Biochemist: This site on the endoribonuclease YoeB mixes nonpolar strand residues with charges of both signs. How does an antibody cover the greasy parts without leaving a buried charge unpaired?

The target: MSAWTLIYSRQAQKDAKKLASSGLKTKAQRLLDVISEDPFTTPPRYEKLVGDLAGCYSRRINIQHRLVYEVLPDQHVVHILRMWTHYE

The starting Fv: VH: QVQLVQSGAEVKKPGASVKVSCKGSGYTFARYYMHWVRQAPGQRLEWIGEIEIRLRDTYYNQKFKGRVTLTVDISASTAYMELSSLRSEDTAVYYCARGNYRKGLIGAFDVWGQGTLVTVSS VL: DVVMTQSPLSLPVTPGEPASISCRSSQSVLYEGVINFLNWYLQKPGQSPQLLIYGASNRASGVPDRFSGSGSGTDFTLKISRVEAEDVGVYYCMQGLGLPDTFGQGTKVEIK

Computed backbone of the complex, before any changes:
């Protein structure tokens, strides 16, 4: 069993600080743990994004915030792009 | 073939602004980062900043103290770097470079533009 | 800022001989014990930089196998097993883990 390596964009690092300060750290961490084990595991469900975000996936942290990521299988990497939507 | 083509050389006076364009072709423009790097004569390469094109999230080298703005026009497959309040020490060749996390390339700048000379003189 | 220090800064070589360039970072660039955010570029005279090595040790597409990279964490080496005339130029290491991204001083390789 091999875990995927999560690489955070610089914006996602800022988002993580906001999640921690807002009391959502545990929820975000559980979802990141799921993604690192298998980025396509369901449940919880994920959404394949379209348009300008084609190639990305989204999983809901709560009713307001989504985790947006892309999967890089050649490197066994998940690139985390956002964890705090536009409520920042 | 993957290619980045930059706008032509610029001559500016101190205090002016310059906007350099970088057009990408041969690949899906929005799926990569665009980085900007400069090189003053005889000096090392210096990173200016990056833009994640899909979300338009930008990060800048603080050395430029809010003088730099990175933007994109996805429909034109073109990135822009604007540098304001130009000083003589801003004289350099400015490069755009594609940041690639795909296919094993972990944040490497795998394709570079030809460079744009910006000369700032009074 | 993460300071990248290259050695030597000037490297005259005889064609066919090996060359070795050192790069040291002021902070580790090894991400989570698995990924070195350390890349090597060559800037030939009058040209834009080109990627040679990514992730410390992986050759970019089209780069001859006489180029090899090694090291991890803070200490890295680029080796050219047999220098050819086309290899002249300035070699830069770069780290992409710390903000801002930073380059070494460059190592000028030239034929003596």
């Amino acid at each position: 069993m091999s875990a995927w390596t999560l690489i955070y964009s610089r914006q996602a690092q800022k988002d993580a600080k906001k999640l921690a300060s807002s009391g959502l750290k545990t929820k975000a961490q559980r979802l990141l743990d799921v993604i690192s084990e298998d980025p396509f595991t369901t449940p919880p469900r994920y959404e394949k994004l379209v348009g300008d975000l084609a190639g990305c996936y989204s999983r809901r942290i709560n009713i307001q915030h989504r985790l947006v990521y892309e999967v890089l299988p050649d490197q066994h990497v998940v690139h985390i792009l956002r964890m705090w939507t536009h409520y920042e | 073939q993957v290619q980045l083509v930059q706008s032509g050389a610029e001559v500016k006076k101190p205090g002016a602004s310059v906007k350099v364009s970088c057009k990408g072709s041969g690949y899906t423009f929005a799926r990569y980062y665009m980085h900007w790097v400069r090189q003053a004569p005889g000096q090392r390469l210096e990173w200016i900043g990056e833009i994640e094109i899909r979300l338009r999230d930008t990060y800048y080298n603080q050395k430029f103290k809010g003088r730099v703005t990175l933007t994109v026009d996805i429909s034109a497959s073109t990135a822009y770097m604007e540098l304001s309040s130009l000083r003589s020490e801003d004289t350099a060749v400015y490069y755009c470079a594609r940041g690639n996390y795909r296919k094993g390339l972990i944040g490497a700048f795998d394709v570079w533009g030809q460079g744009t000379l910006v000369t700032v003189s009074s | 800022d993460v300071v990248m220090t290259q050695s030597p800064l000037s490297l005259p070589v005889t064609p066919g001989e090996p060359a070795s360039i050192s790069c040291r970072s002021s902070q580790s660039v090894l991400y989570e014990g698995v990924i070195n955010f350390l890349n090597w570029y060559l800037q030939k005279p009058g040209q834009s930089p080109q990627l040679l090595i990514y992730g410390a040790s992986n050759r970019a597409s089209g780069v001859p196998d006489r180029f090899s990279g090694s090291g991890s964490g803070t200490d890295f080496t680029l080796k050219i097993s047999r220098v050819e005339a086309e290899d002249v130029g300035v070699y830069y290491c770069m780290q992409g883990l710390g903000l801002p991204d930073t380059f070494g001083q460059g190592t000028k390789v030239e034929i003596k």

Structural biologist: Every structure and binding effect here is computed, not measured. Numbering runs sequentially along each chain. HC and LC mark the antibody's heavy and light chains, and unmarked residues are YoeB's.

Biochemist: Would HC L105Q + LC I35Y bind better or worse than the start?

Structural biologist: Far worse, by prediction. HC L105 has no steady contact, and LC I35 only grazes T5, I7 and V77. The variant cannot be placed reliably, so the cause is unclear. The start remains the working design.

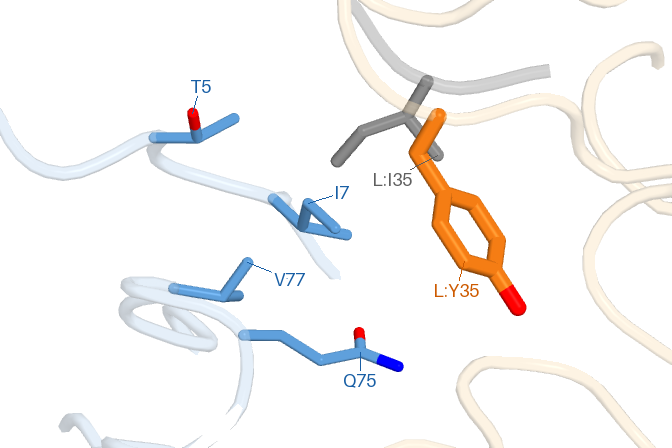
LC I35Y near T5, I7, Q75 and V77, with the old side chain gray, the new orange and target residues blue. Throughout, dashed lines are the polar contacts of just the one model drawn; the text goes by what most predictions agree on, which may be fewer bonds.

Biochemist: Does HC R54F + LC E32I leave binding increased, decreased or unchanged?

Structural biologist: Decreased, in the model. HC R54 lies against L53 and C56 and pairs with E70, while LC E32 has no steady partner. No dependable pose emerges, but phenylalanine cannot form that salt bridge, a plausible cost.

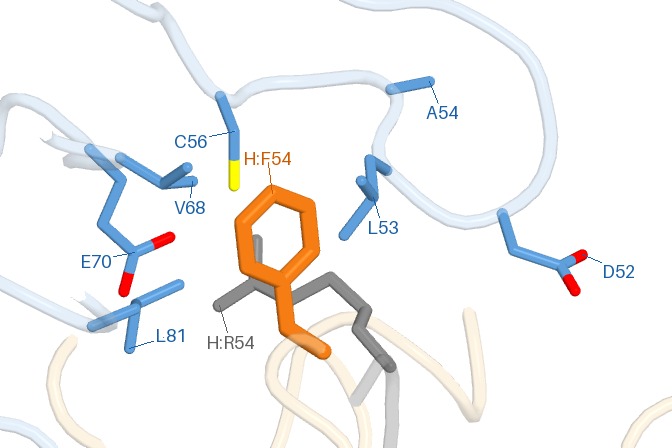
HC R54F, overlaid on the earlier pose, near L53, C56 and E70.

Biochemist: True or false: HC L55R + LC G96D would outperform the working design.

Structural biologist: False; it is predicted to underperform badly. HC L55 nestles against L53, L81 and R82, and the LC G96 backbone hydrogen-bonds to R10. The new arrangement is uncertain. Arginine may suit neither the leucines nor R82, and replacing glycine may strain the loop.

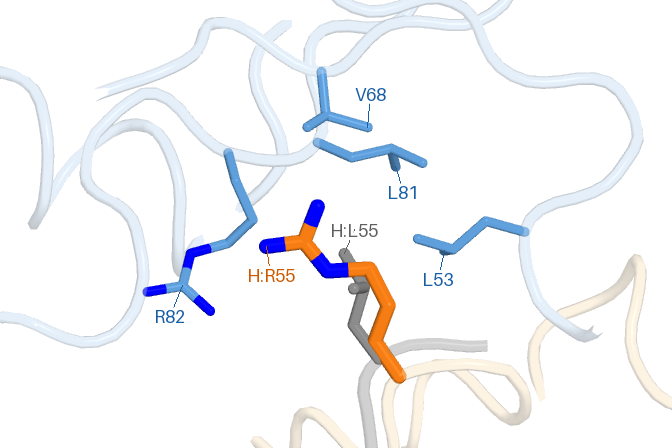
HC L55R, overlaid on the earlier pose, near L53, V68, L81 and R82.

Biochemist: Would HC I106Y + LC L97E be a stronger or weaker candidate?

Structural biologist: Neither; it is predicted to be equivalent, and is not kept. The tyrosine retains isoleucine's contacts with I7 and Q75 and adds V77, while LC 97 only brushes R10 either way. LC Y31 gains a hydrogen bond to the Y8 backbone, but extra contacts bring no evident benefit.

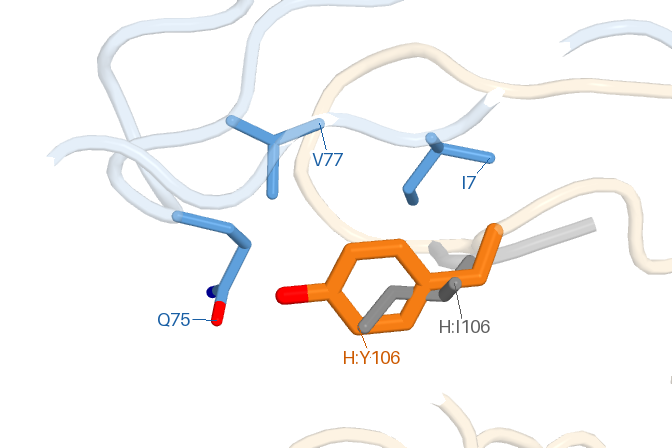
HC I106Y near I7, Q75 and V77.

Biochemist: Does HC K103D make the association less stable?

Structural biologist: No, the modelled association becomes more stable, and this becomes the working design. The lysine in CDR-H3 grazes D74, whereas aspartate has no steady partner. HC R54 trades C56 for D52, and HC L55 loses L81. These shifts don't readily explain the gain.

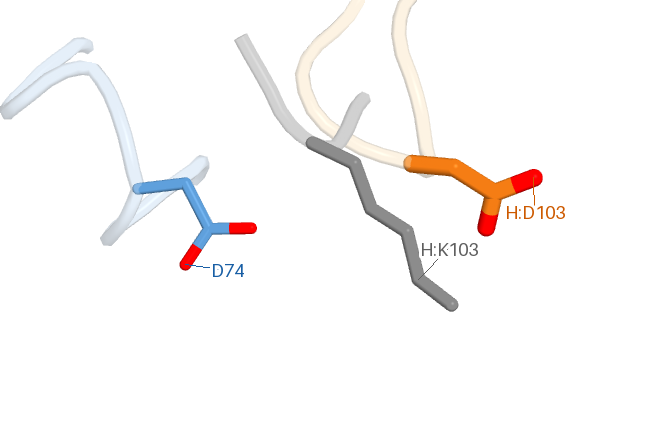
HC K103D near D74.

Biochemist: Would HC Y33N + HC G104H bind better or worse than that?

Structural biologist: Far worse, the prediction says. HC Y33 rests against H79, and HC G104 skims Q75. Losing the ring or crowding the loop could be responsible, but there is no trustworthy pose to inspect.

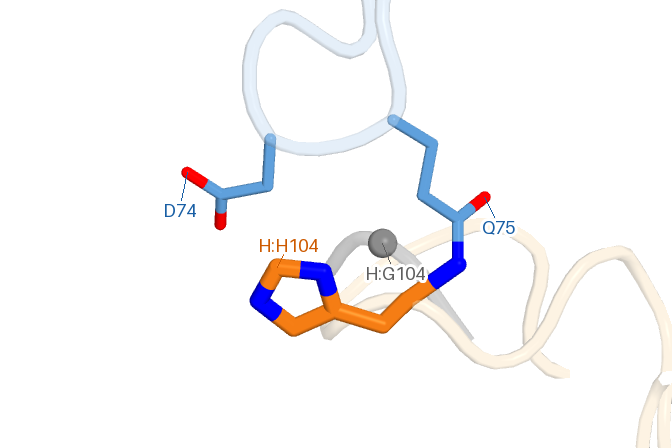
HC G104H near D74 and Q75.

Biochemist: How would you classify the effect of HC L55F + HC R102Q?

Structural biologist: Predicted binding is greatly increased, and both mutations carry forward. In CDR-H2, leucine touched L53 and R82; phenylalanine also reaches V68 and L81, plausibly filling that hydrophobic patch better. HC 102 still only grazes E70 and L72. Elsewhere, HC E52 meets L81, HC R54 regains C56, and HC Y59 swaps K14 packing for a Q11 hydrogen bond. This step cannot apportion the credit.

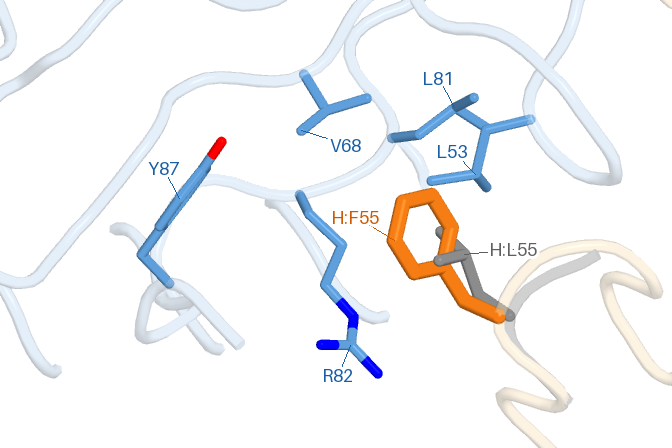
HC L55F near L53, V68, L81, R82 and Y87.

Biochemist: True or false: LC Y31E would outperform the working design.

Structural biologist: False; it is expected to underperform. This CDR-L1 tyrosine covers L6 and I7 and hydrogen-bonds to the L6 backbone. Glutamate merely brushes I7 and Y8, and its charge probably suits this nonpolar stretch poorly.

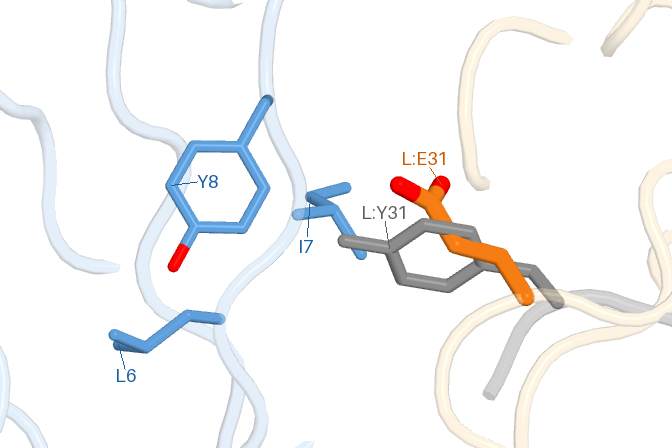
LC Y31E near L6, I7 and Y8.

Biochemist: Is LC F37Y + LC G98E a stronger or weaker candidate?

Structural biologist: Weaker, as modelled. Packing between LC 37 and I7 fades, and LC 98 loses its backbone hydrogen bond to R10. The glutamate forms no salt bridge in return. Either loss could matter.

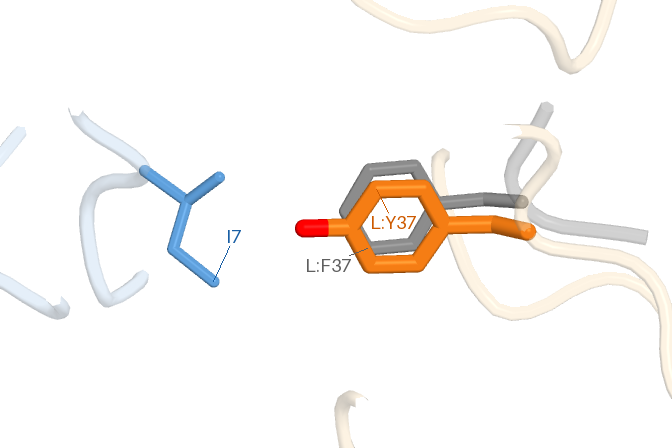
LC F37Y near I7.

Biochemist: Does HC Q102Y + LC L99D destabilize the association?

Structural biologist: No, it is computed to be more stable, and both join the working design. Where glutamine hardly reached, tyrosine lies against E70 and L72 and hydrogen-bonds to E70; a ring with a hydroxyl seems suited to that mixed surface. LC 99 largely gives up its packing against R10. Among other shifts, the HC D103 backbone bonds to D74, bringing their negative charges close. Neither mutation is tested alone.

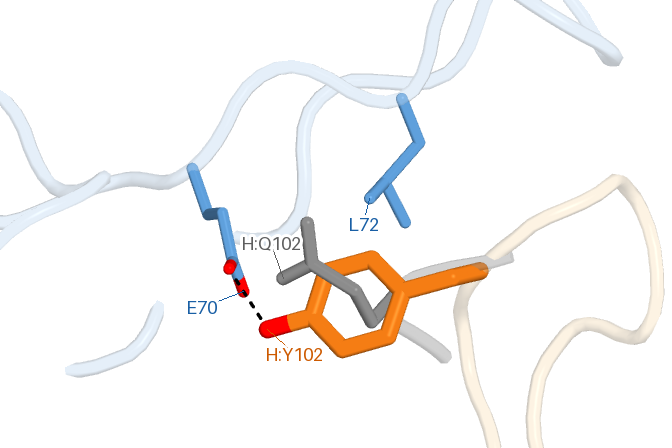
HC Q102Y near E70 and L72.

Biochemist: Would HC E52L + HC Y101Q bind better or worse?

Structural biologist: Worse, by prediction. HC 52 only skims L81 either way. At HC 101, glutamine keeps L72 and hydrogen-bonds to E70 but loses the ring's packing against H79. HC Y33 gains a bond to H79, while HC F55 loses V68 and HC I106 loses Q75 and V77. The new bonds apparently don't repay the lost packing.

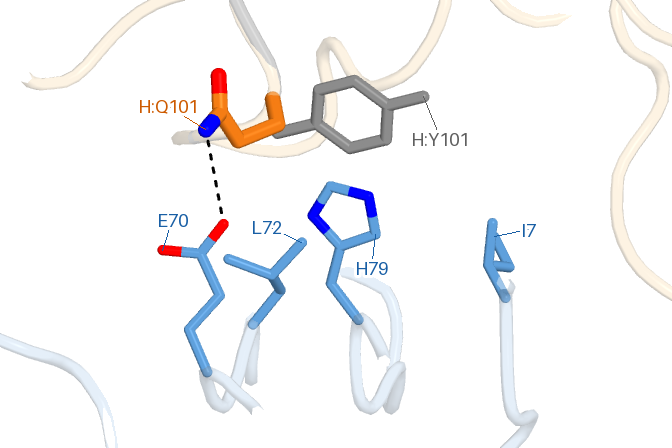
HC Y101Q near I7, E70, L72 and H79.

Biochemist: Is binding increased, decreased or unchanged with HC E52D + HC F55N?

Structural biologist: Sharply decreased in the model, with no reliable pose. HC E52 scarcely meets L81, whereas HC F55 spans L53, V68, L81 and R82. Small, polar asparagine probably covers that patch poorly, though the shortened acid may contribute.

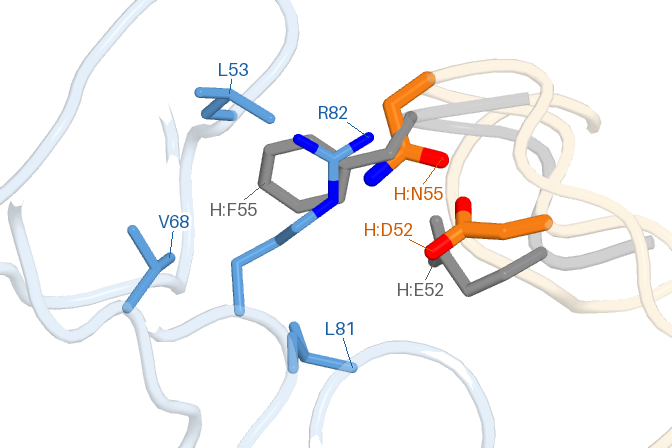
HC E52D + HC F55N, overlaid on the earlier pose, near L53, V68, L81 and R82.

Biochemist: True or false: HC D103G + LC D101N would outperform the working design.

Structural biologist: False; they are predicted to tie, so nothing changes. Glycine keeps the backbone bond to D74 without the opposing acid, while LC 101 exchanges its R10 salt bridge for a hydrogen bond. The effects may be small or may cancel.

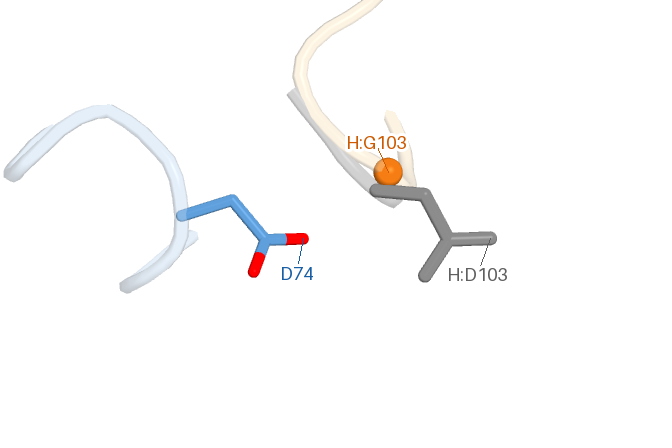
HC D103G near D74.

Biochemist: Would HC D103S alone be stronger or weaker?

Structural biologist: Neither; it looks equivalent in the model, and aspartate stays. Serine also keeps the backbone bond to D74, which suggests that the neighboring negative charges cost little.

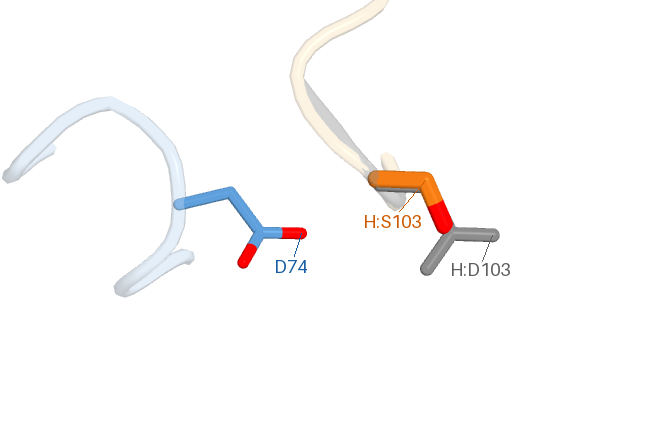
HC D103S near D74.

Biochemist: Does HC D103S + HC I106G make the association less stable?

Structural biologist: Yes, far less stable, by prediction. Glycine loses isoleucine's packing against Q75 and V77. The D74 bond also disappears, HC Y101 leaves L72, and LC E32 and LC V34 leave T5. Since serine alone is tolerated, HC I106G is the likely cause, perhaps by loosening CDR-H3.

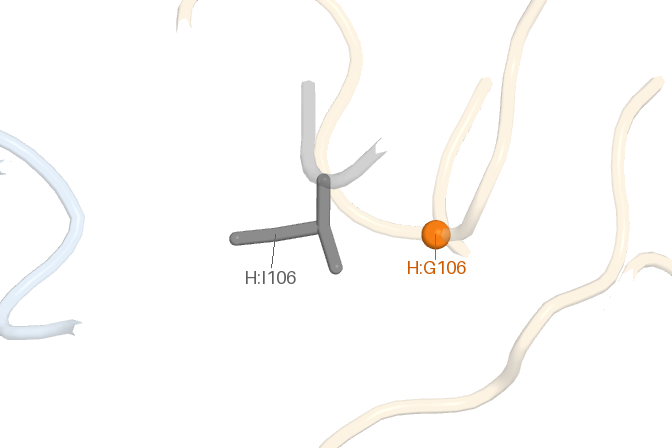
HC I106G, with the old binder overlaid on the new pose and no target residue close enough to draw.

Biochemist: Would LC E32D + LC I35L bind better or worse?

Structural biologist: Neither; predicted binding is about the same, and the pair is dropped. Aspartate keeps the T5 contact and adds a hydrogen bond, and leucine settles against Q75, which isoleucine only grazed. I7 gains HC Y101 but loses LC F37, so the changes may balance.

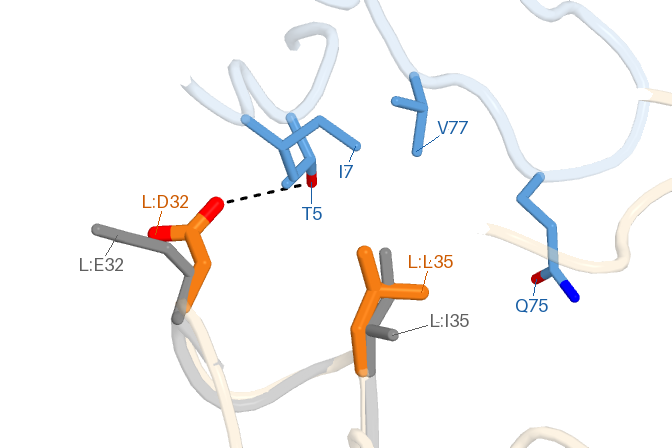
LC E32D + LC I35L near T5, I7, Q75 and V77.

Biochemist: Which design comes out best overall?

Structural biologist: The one carrying HC L55F + HC R102Y + HC K103D + LC L99D, predicted to bind far better than the start, with a confidently modelled interface.

Its sequence: VH: QVQLVQSGAEVKKPGASVKVSCKGSGYTFARYYMHWVRQAPGQRLEWIGEIEIRFRDTYYNQKFKGRVTLTVDISASTAYMELSSLRSEDTAVYYCARGNYYDGLIGAFDVWGQGTLVTVSS VL: DVVMTQSPLSLPVTPGEPASISCRSSQSVLYEGVINFLNWYLQKPGQSPQLLIYGASNRASGVPDRFSGSGSGTDFTLKISRVEAEDVGVYYCMQGLGDPDTFGQGTKVEIK

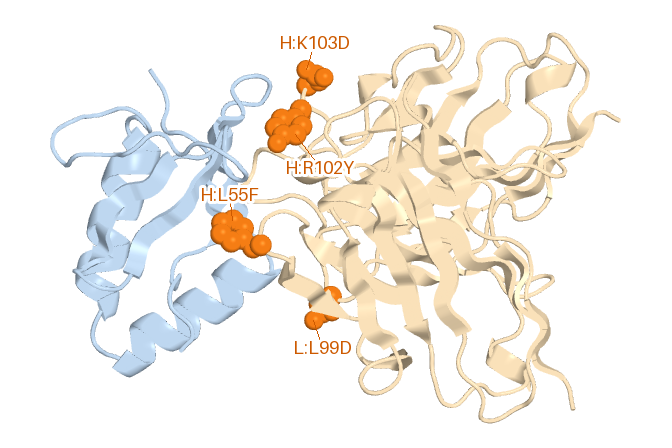
The final complex, with YoeB pale blue, the antibody pale orange and side chains that differ from the start as orange spheres.

Biochemist: So what does this target want from a binder?

Structural biologist: The predictions favor substantial side chains over its strands: phenylalanine at HC 55 against L53, V68 and L81, tyrosines at HC 33, HC 101 and HC 102 around H79, L72 and E70, and LC Y31 along L6 and I7. HC 106 appears to need bulk, either isoleucine or tyrosine, while HC 103 accepts aspartate, serine or glycine.

Around that packing, the favored design pairs charges: HC R54 with E70, HC D57 with R82, and HC E50 and LC D101 with R10, though a hydrogen bond may suffice at LC 101. With the caveat that most mutations come in pairs, the predictions argue against charged or small polar residues at the aromatic positions, glycine at HC 106, and acids replacing LC G96 or LC G98, even with R10 nearby.